Interviewer: The target is FlgN from Peptostreptococcaceae: MNPIDQFIAILSEELTINKKLLEISTQKKDVIINNDTKKLNQMVVQEQNSIKRIIHLEKLRGAVVSNIQKELGIEKIDNIKDIVNKIDENKASEIENIALNLKSVLKELEEKNNLNNKLLEVSLEYLELNLNLLTSRPEPKTYGKKAVEYNSRGTGFFDAKY

The starting minibinder is: MKDLKKKLEKFKKFVKIIKKFLKLLRKIIKEFLKIAKDDKGSKEFKKELKKALKNIEKLTELLDNISELHYVMFLLKLQPFIIKPKFKFLDE

In silico complex, binder last:
């Protein structure tokens, strides 16, 4: 298999894996909302397996790009256009299409992950509040004429943020 | 990234220490229940000890869930740095 076909195959597999990661990230929203930590751990395992594959593919891509540079006599490869401008029009079009799709999937995945991170922060705040309530002793209701201050959160077990 | 990993490791060690303490407390309370089994004088004392065991179980479960969510958040924050191809290669 020549280096250009290897490059196409690598990018195609990265696209497929990142689409799988996007699907997992989309499904994770409801799992976080339902506070299903067992299911979250299962999803983490699936993600880790996909990420290990991506790490391997990125290493292979580096080697294949180096071979492309040598074979085509390209002085410098800074981006994908340095390759596609020097190859067959059909292969160039195929690479550019995969790259555009990969770029789009990675952007959508980032957006989903940012949302999921915010949802996890809310879930964590809820669990930490429950922890503080469980570890706090009840305060006597002898505030007298207190207009503003009502909160005794500072007596919780897990009060300090790290 | 190194800061997040260090914070996660510190938190995991802290949770581990607290869980060991809770395990010890469970053992102590169970020994008191064993002693109270032979003592007829304190039905209320036995009730409070059983309540304490139940609360220790809830606390342990909460700590496990909090630790798991921190781990999931760490992995989500790390993911973009791992999966993103080198920026130059996909850019304009």
């Amino acid at each position: 298999m020549n280096p250009i076909d290897q490059f196409i195959a690598i990018l195609s597999e990265e696209l497929t894996i990142n689409k799988k990661l996007l699907e997992i990230s989309t499904q994770k929203k409801d799992v976080i909302i339902n506070n299903d930590t067992k299911k979250l751990n299962q999803m983490v395992v699936q993600e880790q397996n996909s990420i290990k594959r991506i790490i391997h593919l990125e290493k292979l891509r580096g080697a294949v790009v180096s071979n492309i540079q040598k074979e085509l006599g390209i002085e410098k490869i800074d981006n994908i256009k340095d390759i596609v401008n020097k190859i067959d029009e059909n292969k160039a079009s195929e690479i550019e299409n995969i790259a555009l799709n990969l770029k789009s999937v990675l952007k959508e995945l980032e957006e989903k992950n940012n949302l999921n991170n915010k949802l996890l922060e809310v879930s964590l705040e809820y669990l930490e509040l429950n922890l503080n309530l469980l570890t706090s002793r009840p305060e006597p209701k002898t505030y007298g004429k207190k207009a503003v201050e009502y909160n005794s959160r500072g007596t919780g077990f897990f009060d300090a943020k790290y | 990234m190194k800061d997040l990993k260090k914070k996660l490791e510190k938190f995991k060690k802290f949770v581990k220490i607290i869980k060991k303490f809770l395990k010890l407390l469970r053992k102590i309370i169970k020994e008191f229940l064993k002693i109270a089994k032979d003592d007829k004088g304190s039905k209320e004392f036995k009730k409070e000890l059983k309540k304490a065991l139940k609360n220790i179980e809830k606390l342990t479960e909460l700590l496990d869930n909090i630790s798991e969510l921190h781990y999931v958040m760490f992995l989500l924050k790390l993911q973009p740095f791992i999966i993103k191809p080198k920026f130059k290669f996909l850019d304009e």

Designer: All structures and binding effects here are predicted by computation, not measured.

Interviewer: The first candidate makes H70S and L75I in the binder's second helix. H70 rests on target L124 and Y162, and L75 on target V44. What happens?

Designer: The predicted effect is negative, so the start remains the incumbent. S70 only grazes target L124, and I75 target V44 and Q48. Shortening one side chain and reshaping the other probably loosens the packing.

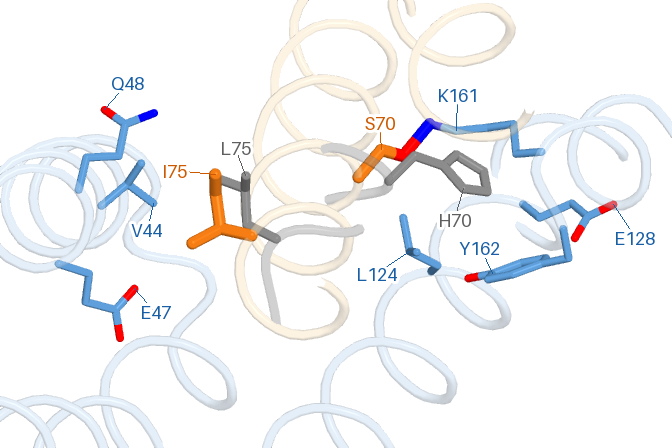
H70S and L75I, with old side chains gray, new ones orange, and target residues including V44, L124 and Y162 blue. Throughout, dashed lines are the polar contacts of just the one model drawn; the text goes by what most predictions agree on, which may be fewer bonds.

Interviewer: What about F32M in the first helix and F87L in the second? Neither phenylalanine steadily touches the target.

Designer: They are expected to help, and both carry forward. M32 makes no lasting contact, but L87 settles against target K103, L106 and K107, while binder K84 gains a salt bridge to target E110. Leucine may suit the lysines' nonpolar stems, though neither substitution is isolated.

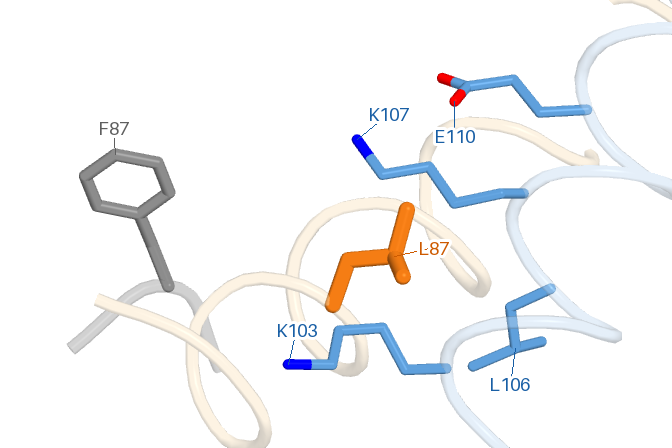
F87L near target K103, L106 and K107, with the old binder laid onto the new pose.

Interviewer: And L62H with M73W? L62 lies against target N130 and L131, and M73 against target L120 and E121.

Designer: That candidate is predicted to bind far worse, and has no reliable placement on the target. Histidine's polarity or tryptophan's bulk could disturb this leucine-rich surface, but there are no contacts to confirm it.

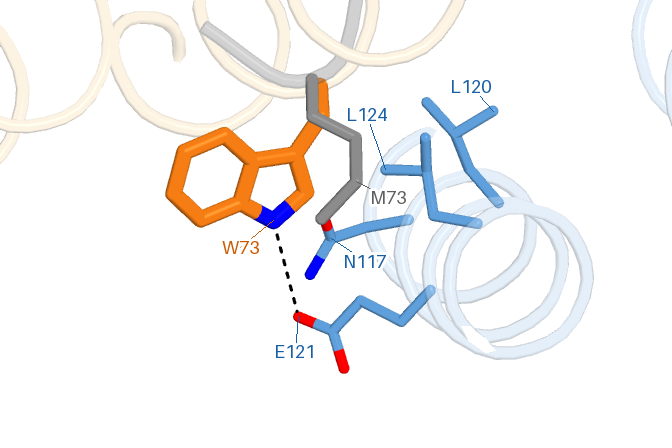
M73W beside target N117, L120, E121 and L124.

Interviewer: Suppose L62F accompanies L69M, where L69 touches target T37, S123, L124 and L127?

Designer: The predicted effect is strongly negative. F62 adds target L127 and L134, and M69 adds target L120, yet binder L59 and I66 lose packing. The new residues may displace their neighbours.

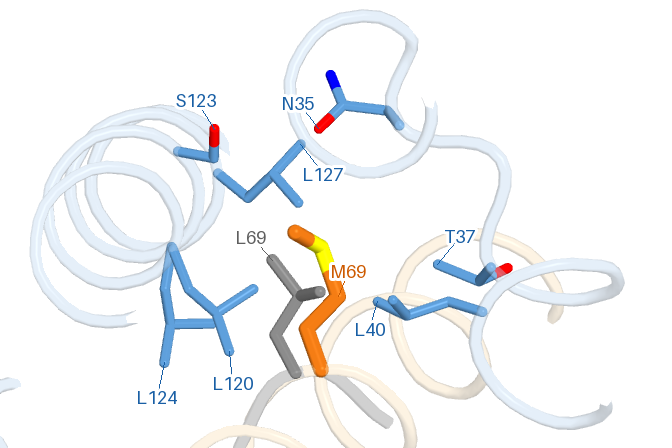
L69M among target T37, L120, L124 and L127.

Interviewer: How do L59M, L62Y and L63V fare? L59 meets target L134, L62 has the same partners as before, and L63 brushes target L131.

Designer: The predicted effect is neutral, so the incumbent stays. All three new residues contact target L131, and Y62 also reaches target L127 and L134, while binder L76 loses target L120. A ring at 62 thus seems tolerable in some company.

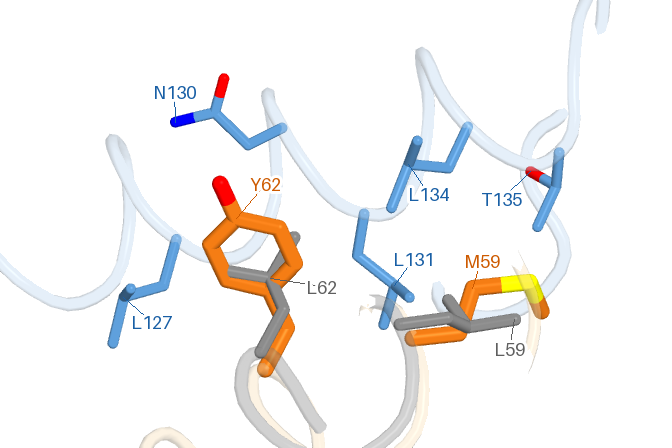
L62Y and L59M against target L127, L131 and L134.

Interviewer: What if those leucines at 59 and 63 change through L59R and L63I, alongside E68R? E68 hydrogen-bonds to target N41.

Designer: This is predicted to bind better and becomes the incumbent. R59 lies along target L131 and L134, I63 engages target L131, and R68 keeps the hydrogen bond while covering target T37 and L40. Arginine's long stem plausibly supplies packing while its charged tip stays exposed.

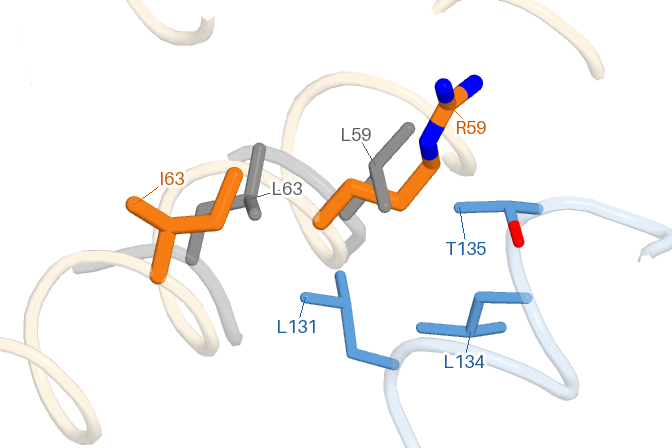
L59R and L63I near target L131, L134 and T135.

Interviewer: Next are R68F, replacing that arginine, and Y71I. Y71 touches target V44 and hydrogen-bonds to target Q48.

Designer: Together they are expected to hurt. F68 keeps the same neighbours without the hydrogen bond, and I71 has no stable contact. Losing both polar links is a likely cause.

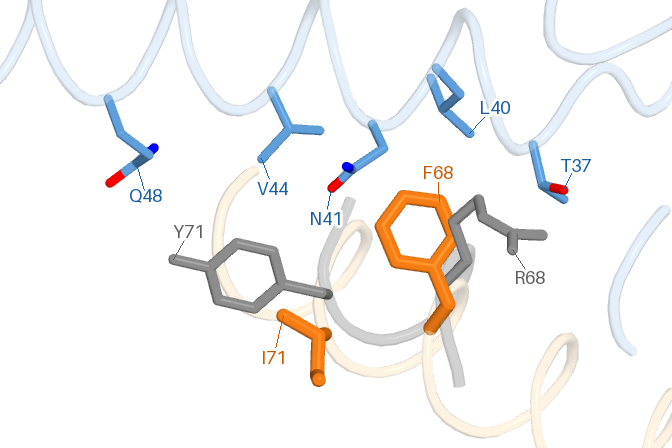
R68F and Y71I facing target T37, N41, V44 and Q48.

Interviewer: What of L4F and K7G in the first helix, plus F74E in the second? None of the old residues holds a steady target contact.

Designer: The predicted effect is sharply negative. The new residues hold none either, but the binder shifts and its I82 leaves target I55. Direct contacts explain little; a flexible glycine or altered hydrophobic residues might unsettle the binder's fold.

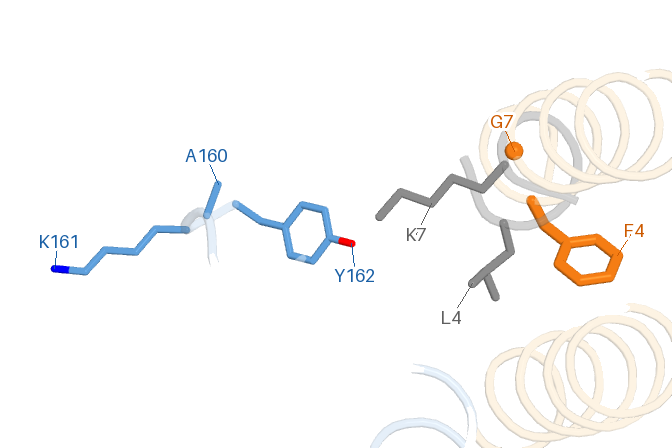
K7G and L4F with target A160, K161 and Y162.

Interviewer: Consider L62Y, R68Y and L69W. L62 now meets target N130, L131 and L134; R68 target T37, L40 and N41; and L69 target L120, L124 and L127.

Designer: The trio is predicted to bind much worse. Each new residue makes a hydrogen bond, and W69 spreads to target I32, N35 and L40, but the pose moves. Three large aromatics may be more than this interface accommodates.

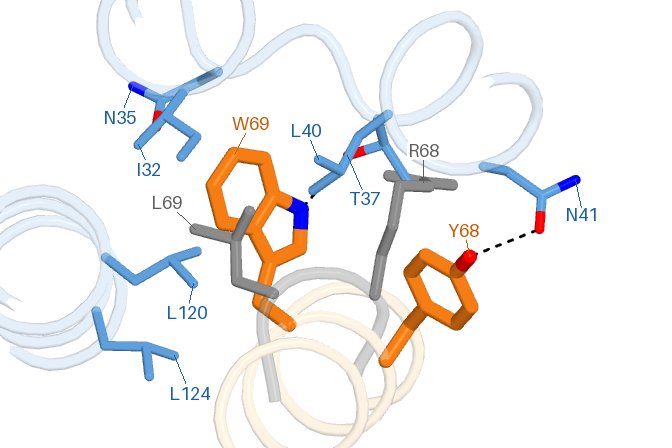
L69W and R68Y among target I32, T37, N41 and L124.

Interviewer: And K58E with I82K? K58 skims target L134, while I82 sits on target I54 and I55.

Designer: They are expected to hurt badly. E58 has no regular partner, and K82 touches only target I51. Putting a charge on an isoleucine patch is probably costly, although the charge reversal at 58 may contribute.

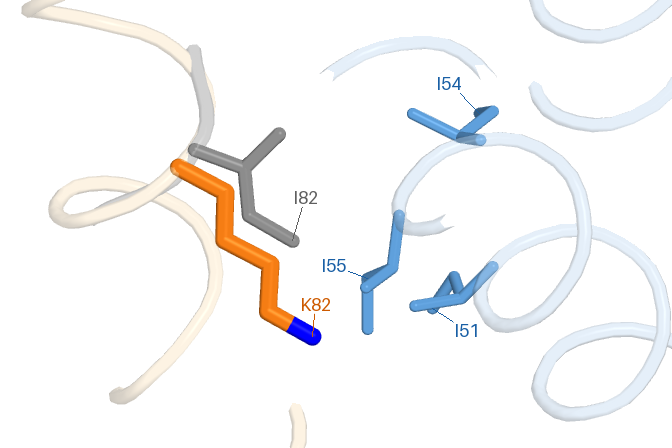
I82K beside target I51, I54 and I55.

Interviewer: How about F11W and K77M? In the incumbent, first-helix F11 has no consistent contact, and K77 grazes target N117 and E121.

Designer: The predicted effect is large and negative. W11 gains target F158, and M77 still brushes target N117. These contacts don't explain the drop.

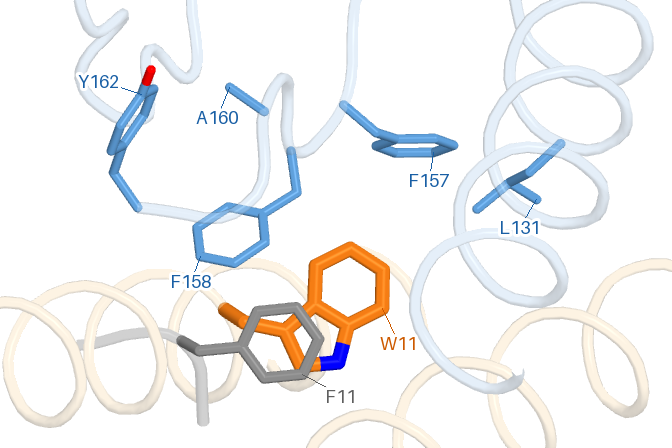
F11W near target F157, F158 and Y162.

Interviewer: What do R68Q and Q79H do? R68 bonds to target N41; Q79 leans on target I51 and hydrogen-bonds to target N113.

Designer: The candidate is predicted to bind worse. Both hydrogen bonds survive, Q68 adds one to the target's T37 backbone, and H79 adds one to target E47. Binder I82 loses target I55, however, which may offset those gains.

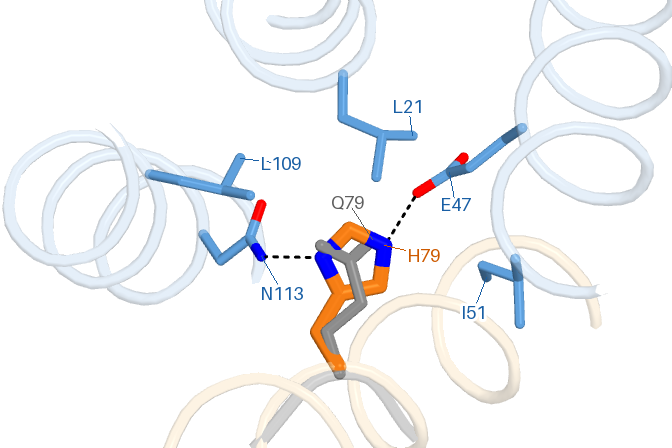
Q79H among target L21, E47, I51 and N113.

Interviewer: Take E9R, N65Y and L76F. E9 lacks a steady partner, N65 skims target N35, T37 and L127, and L76 contacts target N113, N116, N117 and L120.

Designer: This set is expected to hurt. R9 stays unengaged and Y65 makes only glancing contact. F76 trades the asparagines for a patch including target K28, V44 and E47, suggesting that the ring doesn't fit the leucine's place.

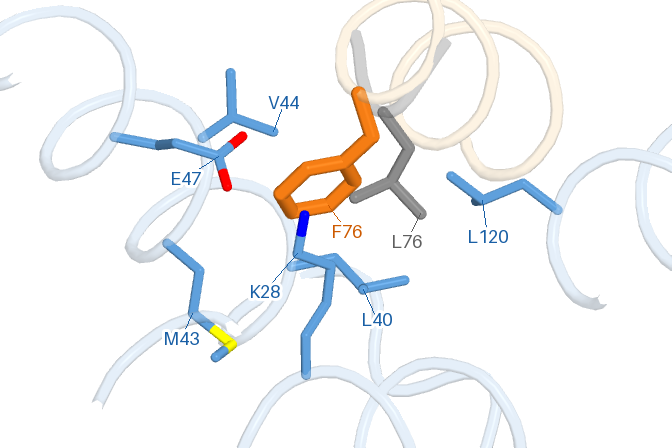
L76F near target K28, V44 and E47, with the old binder laid onto the new pose.

Interviewer: And L4G with K86Y? L4 has no stable target contact; K86 forms salt bridges with target E14 and E58 and touches target L106.

Designer: The predicted effect is heavily negative, and no dependable pose emerges. Tyrosine cannot keep those salt bridges, but both candidates altering L4 fare badly, so either substitution could be responsible.

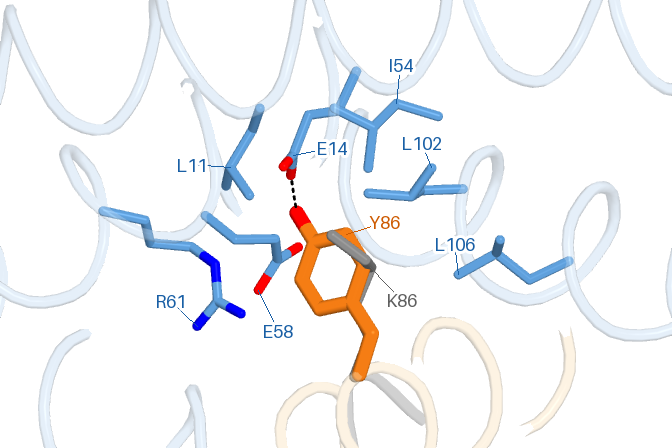
K86Y with target E14, E58, R61 and L106.

Interviewer: What about K7E, L62V and I63L? K7 is unengaged, L62 spans target N130, L131 and L134, and I63 meets target L131.

Designer: They are predicted to make binding worse. E7 finds no partner, V62 keeps only target L131, and L63 loses its hold. Thinner hydrophobic coverage is the likely reason.

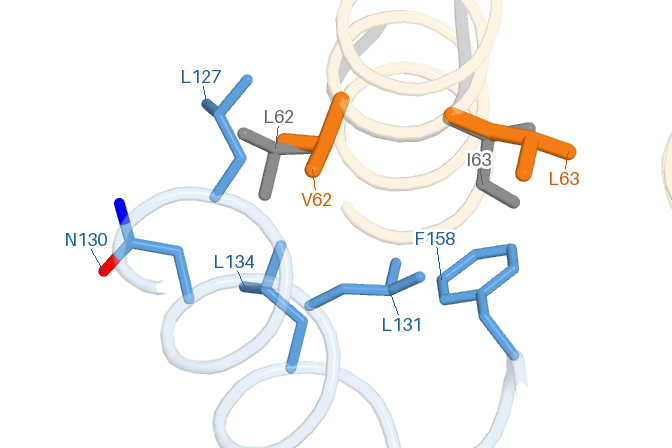
L62V and I63L beside target N130, L131 and L134.

Interviewer: How do N65Q and L76I compare? N65 only skims target N35, T37 and L127, while L76 covers target N113, N116, N117 and L120.

Designer: The predicted effect is positive, and both are kept. Q65 hydrogen-bonds to target N35 and rests on target L127, perhaps thanks to its extra carbon. I76 retains target N113 and N116, and binder R68 gains a hydrogen bond to target T37.

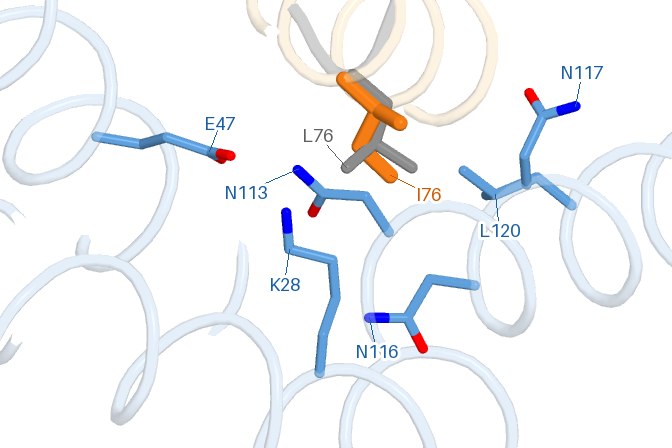
L76I among target N113, N116, N117 and L120.

Interviewer: And I29Y, I35E and I66M? I29 and I35, in the first helix, lack steady contacts; I66 touches target L124, L127, L131 and F158.

Designer: This candidate is predicted to bind better and takes over. Y29 hydrogen-bonds to target E139 and joins binder L49 and A52 against target P140. E35 stays free, and M66 meets target L124, L127 and E128. Engaging that loop may outweigh the contacts lost with target F158 and Y162, though no substitution can be credited alone.

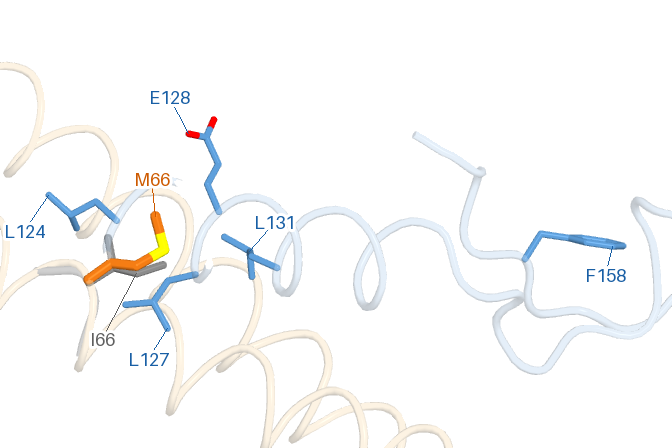
I66M near target L124, L127, E128 and F158.

Interviewer: Which design is best overall?

Designer: That one, which is predicted to bind far better than the start. It carries I29Y, F32M, I35E, L59R, L63I, N65Q, I66M, E68R, L76I and F87L: MKDLKKKLEKFKKFVKIIKKFLKLLRKIYKEMLKEAKDDKGSKEFKKELKKALKNIEKRTELIDQMSRLHYVMFLIKLQPFIIKPKLKFLDE

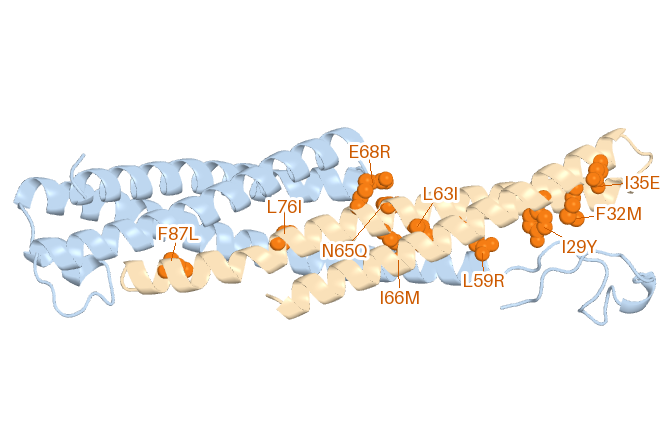
The final complex, with the target pale blue, the binder pale orange, and side chains that differ from the start as orange spheres.

Interviewer: What does this target want from a binder?

Designer: The predictions favor a long second helix carrying most of the interface through moderately sized hydrophobic residues. Binder L62, I63, M66, L69 and M73 cover the target's leucines from L120 to L131. Binder I76 sits by target N113, I82 on target I55, and I83, L87, F89 and L90 continue the packing.

They also favor long or polar side chains alongside: binder R59 over target L134, Q65 by target L127, and hydrogen bonds from binder R68, Y71 and Q79. Binder K84 and K86 pair with target glutamates, and first-helix Y29 reaches the target's loop at E139.

Since substitutions come in groups, the cautions are inferences. The predictions disfavor crowding aromatics into binder positions 62, 68 and 69, a ring at 76, smaller residues at 62 or 70, a charge at 82, and losing the lysine at 86. Even binder L4, with no steady target contact, seems best left alone, and added contacts by themselves do not ensure better predicted binding.